The target is an AA9 family lytic polysaccharide monooxygenase from leotiomyceta.

Target sequence: MKLSTTFGISVMLAGAGLPGVSGHYVFSKLIVNGEKTNDFEYIRRNSNGYQPTPASDILNDDFRCNQGSMSSAAGTKVYKAEPGAEIGFELAYGATMKHPGPLQIYMSKAPGDVTQYDGSGDWFKVYQEGLCNDISQKGLEDKDWCTWDKNQASFKIPSDLPAGQYLVRVEHIALHRGFSGNAEFYFTCAQIEVGGNGSGDPSPTVKIPGVYQPDDENIHYNIYMHPTSYSLPGPLVWEGGSSGSMGSRSNRAYNSNNVPNTCS

Starting minibinder sequence: MAKDLSPYKLLKRVDEVEAEGFAEQVKKNIAELKEAKKNATPEELAELKEHAEVFLEFVKFVAKKKGVKEILKLKKEDLL

Co-folded model of the target and the binder:
Amino acid sequence: MKLSTTFGISVMLAGAGLPGVSGHYVFSKLIVNGEKTNDFEYIRRNSNGYQPTPASDILNDDFRCNQGSMSSAAGTKVYKAEPGAEIGFELAYGATMKHPGPLQIYMSKAPGDVTQYDGSGDWFKVYQEGLCNDISQKGLEDKDWCTWDKNQASFKIPSDLPAGQYLVRVEHIALHRGFSGNAEFYFTCAQIEVGGNGSGDPSPTVKIPGVYQPDDENIHYNIYMHPTSYSLPGPLVWEGGSSGSMGSRSNRAYNSNNVPNTCS
Amino acid sequence: MAKDLSPYKLLKRVDEVEAEGFAEQVKKNIAELKEAKKNATPEELAELKEHAEVFLEFVKFVAKKKGVKEILKLKKEDLL
């Protein structure tokens, strides 16, 4: 018998059984090289459940890894992975991202044991997903988002990432209410240990909170006027040994000359 | 059905009218939402409810800016 007998009650009761609650979700499973782990086995459990964080609440420390996640950190496992491993995140209950908006993944190196790390250090972006279609003529619609109706997102750990323990923060920003300053943020943090001999110096770095402001133009954003462009929020992606090139594209899925390998 | 009543369509219709015509266009959109409800499948109804919620939030946002106070009194149950 599994020791986590209460997981079903706490996960299910947070409104998961409400037929009318559509479009709310939580990243609960870490996936490594295609192998799924259990709900919140390697992802810090939080007290917000599948509810979003509103844009008005993105300037406090709970915006790092969600409400109550530090109290769960010691009981959350640390996955040992190698550079180049594929790290994925799956939504609970077979949910899909049925809200329009971008997805970002950040990492932050713990100064020591990640299970004691509150995420107050530097964060760097390792992955982003924006638009999978050219919107310059037709304008933006929901299905143009790479994340539309997907259950998962994944990235490969950069080959130059220094060994150590890390928080990995997956975030989907839902823009369906962005026009009024009510964008919604869905995010959780996984705990991993990266091996290998990476000598990279991840940059640019940001603080969370601080990476976004509620009034940022790409967060306080009206998608319903069929805009013909969208700038991805946050810093540029640190590629870390990918192709040996520094810097990265901010809107990969949008550029037909450099279609991202993550748009599928 | 749901594509014609998506937020992209509903919000554009009300955004294109002047303050005087705004309340009338809102009422026309509500009438279309109610008509679509009559034959909606459970999945279509869930989608329609989400569209109505976004629409209500948007029209209250615009109504405040345009000074159309009668729209600010609308409730979610008035739309479907």

All structures and binding effects here are model predictions, so experiments might show something different.

What does L11Y+A19P do to the starting binder? Predicted binding is much stronger, and this design becomes the current lead. In binder helix 1, Y11 rests against target Y224 as L11 did, perhaps gaining from a broader aromatic surface. P19, in helix 2, makes no lasting target contact, just like the alanine. The binder also repositions, taking its V54 off Y224, and neither replacement can be credited alone.

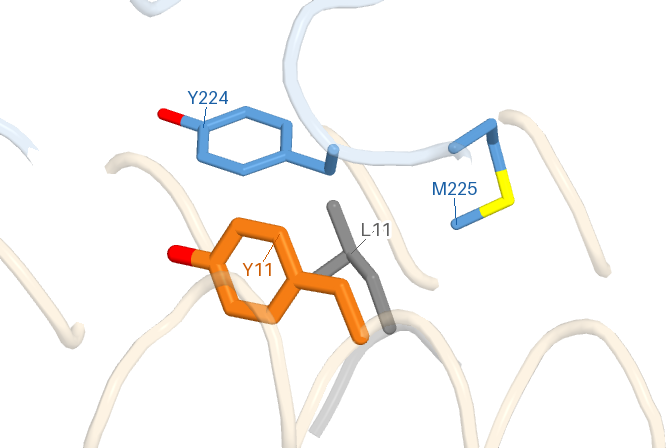
L11Y beside target Y224 and M225, with the old side chain gray, the new one orange and target residues blue. In every panel, a dashed line is a polar contact in that particular model; the text goes by what most predictions agree on, which may be fewer bonds.

How does D15N+E50K, in binder helices 1 and 3, compare with the current lead? It ranks lower. D15 lies against target M225, which the asparagine only grazes. E50 hydrogen-bonds to target H99, while the lysine merely brushes K98 and H99. Losing that bond and bringing two positive charges near each other may both contribute.

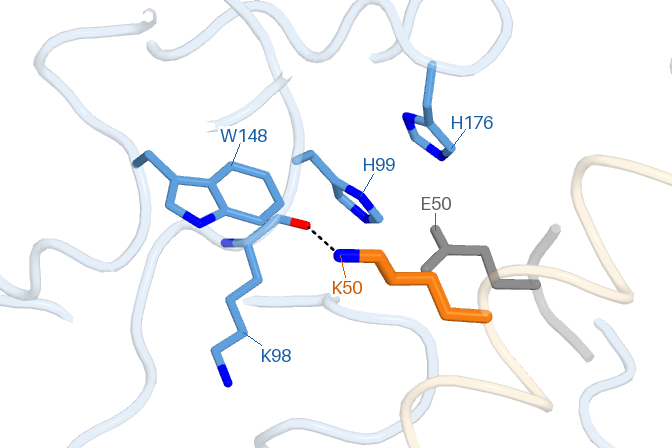
E50K with target K98, H99, W148 and H176.

What if the same positions stay acidic, with D15E+E50D? Computed binding goes down sharply. The binder cannot be placed reliably, so there are no new contacts to compare with the old ones at target M225 and H99. Since the charges are preserved and only the lengths change, reach may matter at one or both positions.

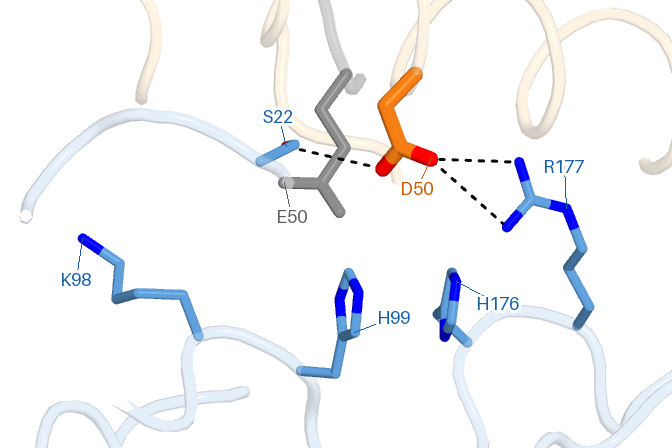
E50D with target S22, K98, H99, H176 and R177.

How does the current lead respond to D4K+F58I? The predicted effect is strongly negative, and the binding arrangement becomes uncertain. Binder D4 sits in a loop without a stable target contact, whereas F58, in helix 3, nestles against target F179 and Y224. Isoleucine may fill that aromatic space poorly, though the charge reversal in the loop could also play a part.

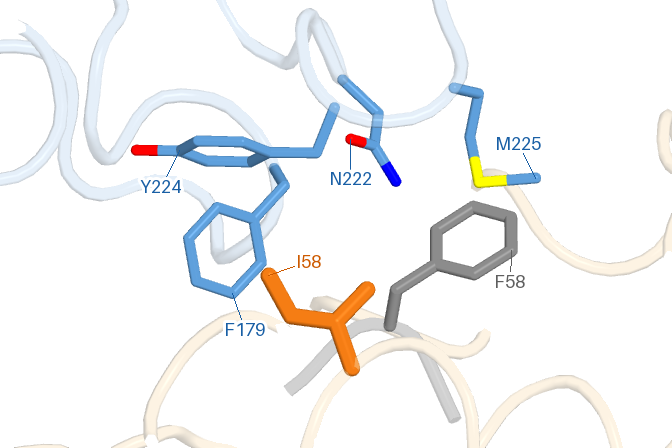
F58I with target F179, N222, Y224 and M225.

What comes of V26I+K49E, in binder helices 2 and 3? The pair is predicted to improve binding and is carried forward in a new current lead. Neither position holds a contact with the target, before or after. The binder settles differently and its V54 now meets target F179, so the benefit may be indirect, but the contacts do not show which replacement is responsible.

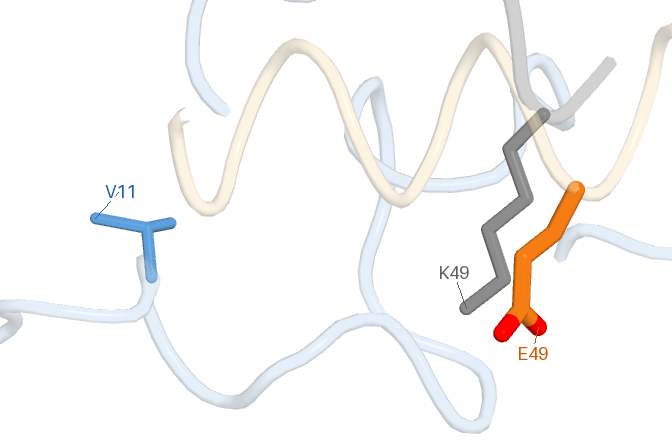
K49E with target V11.

Where does Y8M+A46E leave the binder? It ranks far lower than the current lead. In helix 1, binder Y8 lies against target L140, E141, D142, I223 and Y224, hydrogen-bonding to D142. Methionine keeps those neighbors and a backbone hydrogen bond to target H226, but has no hydroxyl for the D142 bond. In helix 3, A46 skims target V21, and the glutamate skims G20 and V21. Binder P7 and V54 also lose contacts as the complex adjusts, leaving several possible causes.

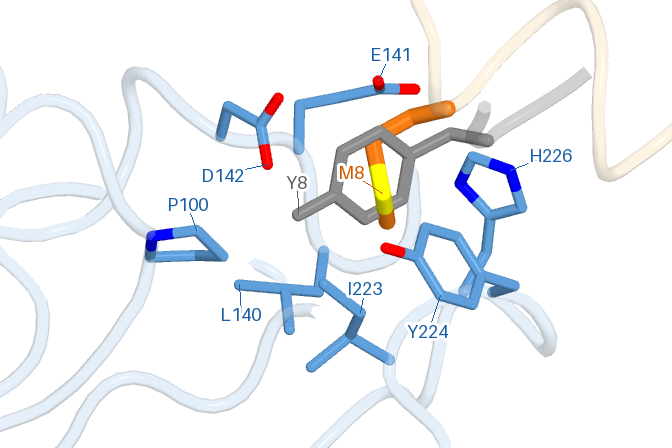
Y8M with target L140, E141, D142, I223, Y224 and H226.

And what happens with Y8M+L45K? Computed binding goes up, and both replacements join the current lead. Binder M8 fits against target D142, I223, Y224 and H226, keeping the backbone bond to H226. Position 45, in helix 3, stays clear of the target as either residue. The contacts do not explain the gain, since the hydrogen bond to D142 disappears, as do those from binder E57 to target S180 and N182. Still, methionine is evidently tolerated, which suggests that the previous drop involved A46E.

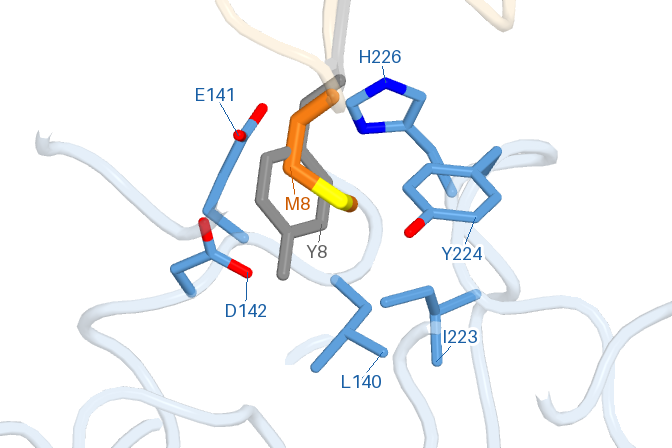
Y8M with target L140, E141, D142, I223, Y224 and H226, the old binder overlaid on the new pose.

What is the effect of D15L+A46E? Predicted binding is weaker than for the current lead. Binder L15 reaches target Y224 as well as M225, and E46 presses on target V21, where the alanine only brushed P19. Meanwhile, binder M8 trades target D142 for L140, and binder E57 no longer lies along target R177. Added contact at the replaced positions may come at the expense of the fit elsewhere, and a charged glutamate is an awkward neighbor for valine.

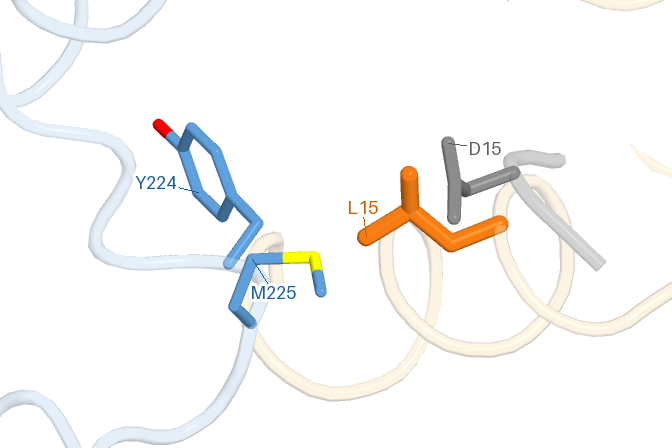
D15L with target Y224 and M225.

How does the binder fare with M8N+E57W? This pair is predicted to impair binding severely, and no dependable placement emerges. Binder M8 had filled the site around target I223 and Y224, while E57, in helix 3, lay against target F179 and formed a salt bridge with R177. Asparagine offers less hydrophobic surface, and bulky tryptophan cannot make that salt bridge, so either could account for the loss.

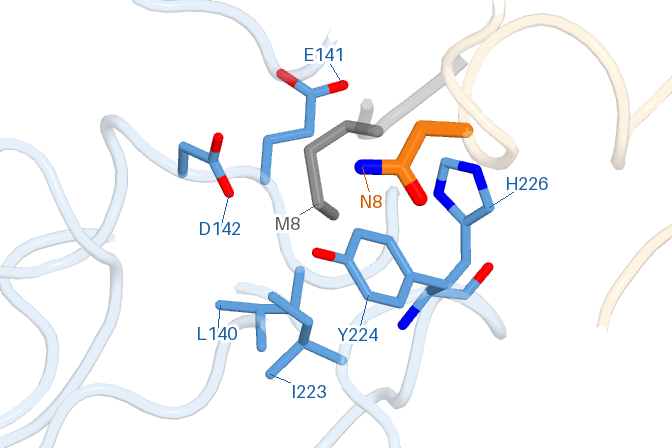
M8N with target L140, E141, D142, I223, Y224 and H226.

What about V14L+E70S, in binder helices 1 and 4? The design ranks much lower. Neither the old nor the new residues hold any contact with the target, although the binder sits differently. The contacts leave this result unexplained; a change in how the binder's own helices fit together is one possibility.

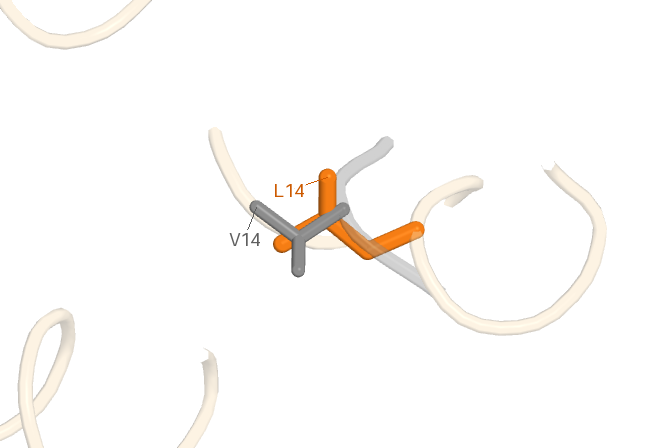
V14L, with no target residue close enough to be drawn.

What follows from K9E+A46E? Computed binding falls steeply, and the model cannot settle on a position for the binder. In the current lead, K9 of helix 1 only grazes target H226, and A46 only grazes target P19. Both replacements add negative charge at the rim of the interface. A46E has now accompanied a decline with different partners, which makes it suspect, although it is never tested alone.

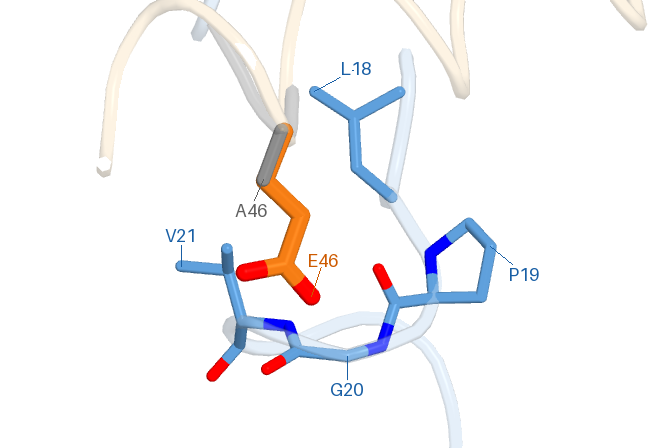
A46E with target L18, P19, G20 and V21, the variant overlaid on the earlier design's pose.

Which way does M8H+F58I move the prediction? The effect is negative. Binder H8 hydrogen-bonds to target D142 and stays against I223, Y224 and H226, but lacks methionine's backbone bond to H226. I58 keeps target F179 and loses Y224, consistent with isoleucine being too small to span both rings. Binder Y11 and E57 gain hydrogen bonds to target N222 and S180, respectively, while binder K12 and D15 come away from target H226 and M225. New hydrogen bonds do not necessarily make up for lost packing.

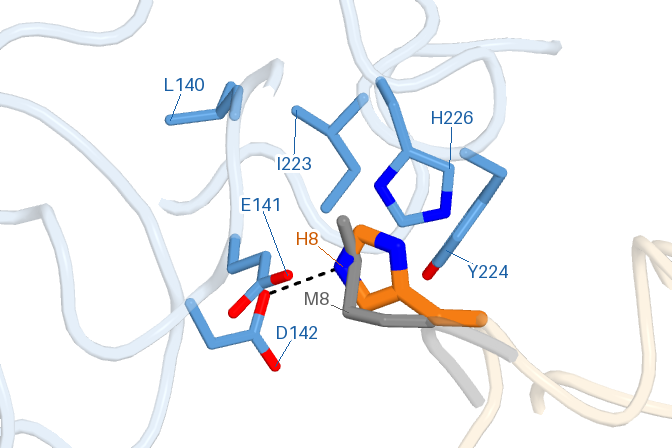
M8H with target L140, E141, D142, I223, Y224 and H226.

What happens when E50Q+E53N turns acids in binder helix 3 into amides? Predicted binding is far weaker. E50 by now only lightly contacts target G23, H99 and H176, and the glutamine forms a hydrogen bond to the backbone of target S22. E53, however, has a salt bridge with target R177, which the shorter, neutral asparagine scarcely reaches. Losing that charge pair is a plausible cause, though its share cannot be separated from that of E50Q.

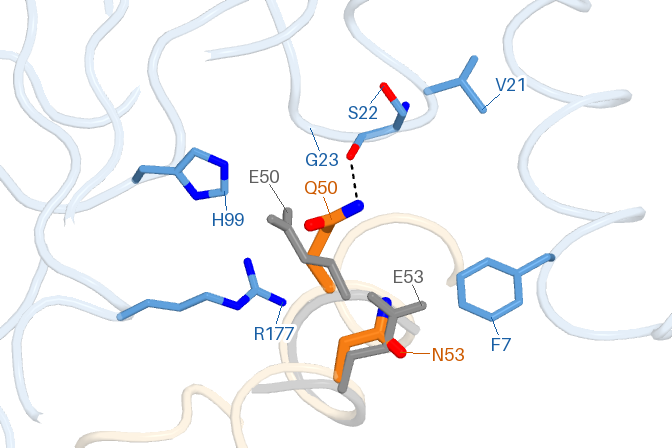
E50Q+E53N with target S22, G23, H99 and R177, the old binder overlaid on the new pose.

How does K12R+E50T measure up? It ranks far below the current lead. In binder helix 1, arginine keeps the lysine's contact with target H226 and adds a hydrogen bond to it. T50 makes only glancing contact with target S22 and H99, and binder E57 slips off target F179 as the complex rearranges. Every design that replaces E50 ranks lower, hinting that glutamate's length and charge together suit this spot, though each also carries another replacement.

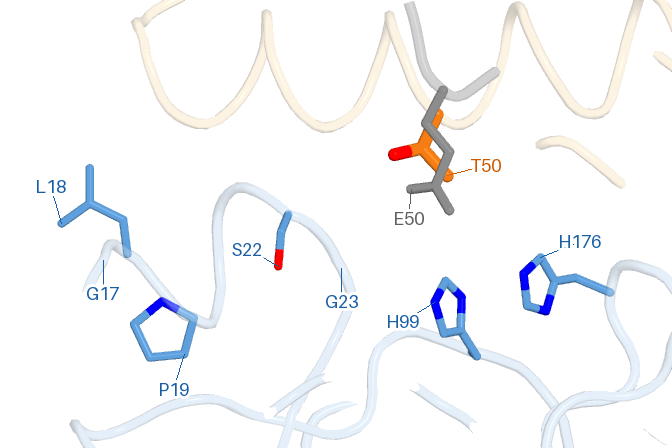
E50T with target P19, S22, G23, H99 and H176.

The best design overall combines L11Y+A19P, V26I+K49E and Y8M+L45K. It ranks far higher than the starting binder, and its interface is predicted with confidence.

Final sequence: MAKDLSPMKLYKRVDEVEPEGFAEQIKKNIAELKEAKKNATPEEKAELEEHAEVFLEFVKFVAKKKGVKEILKLKKEDLL

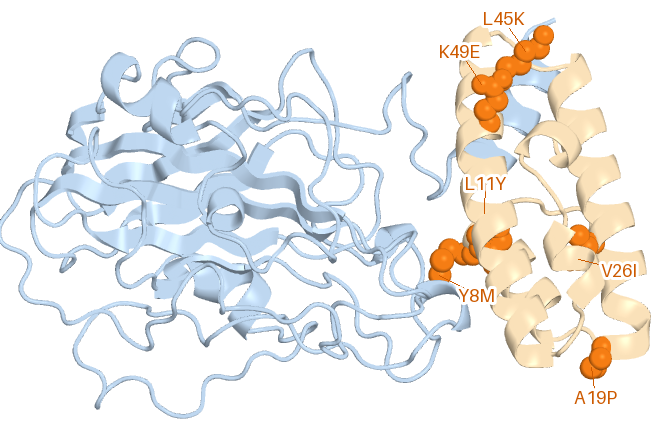
The whole final complex, with the target pale blue, the binder pale orange and side chains that differ from the start as orange spheres.

What, then, does this target want from a binder? The predictions favor helix 1 lying along target I223 to H226, and helix 3 covering target R177 and F179. On helix 1, they favor a sizeable, largely hydrophobic residue at position 8, methionine or tyrosine, with a backbone bond to target H226. Alongside it, binder Y11 meets target Y224, K12 meets H226 and D15 meets M225. On helix 3, they favor glutamates at 53 and 57 to pair with target R177, supported by binder V54, and phenylalanines at 58 and 61 against target F179, with F58 also reaching Y224. Binder V54 and F61 are never varied, so their roles rest on contacts alone.

The predictions argue against removing those salt bridges, shrinking binder F58, putting asparagine or histidine at position 8 or glutamate at 46, and replacing D15 or E50. Because replacements always come in pairs, these warnings are inferences. Positions away from the target also deserve care, since changing them can move computed binding in either direction.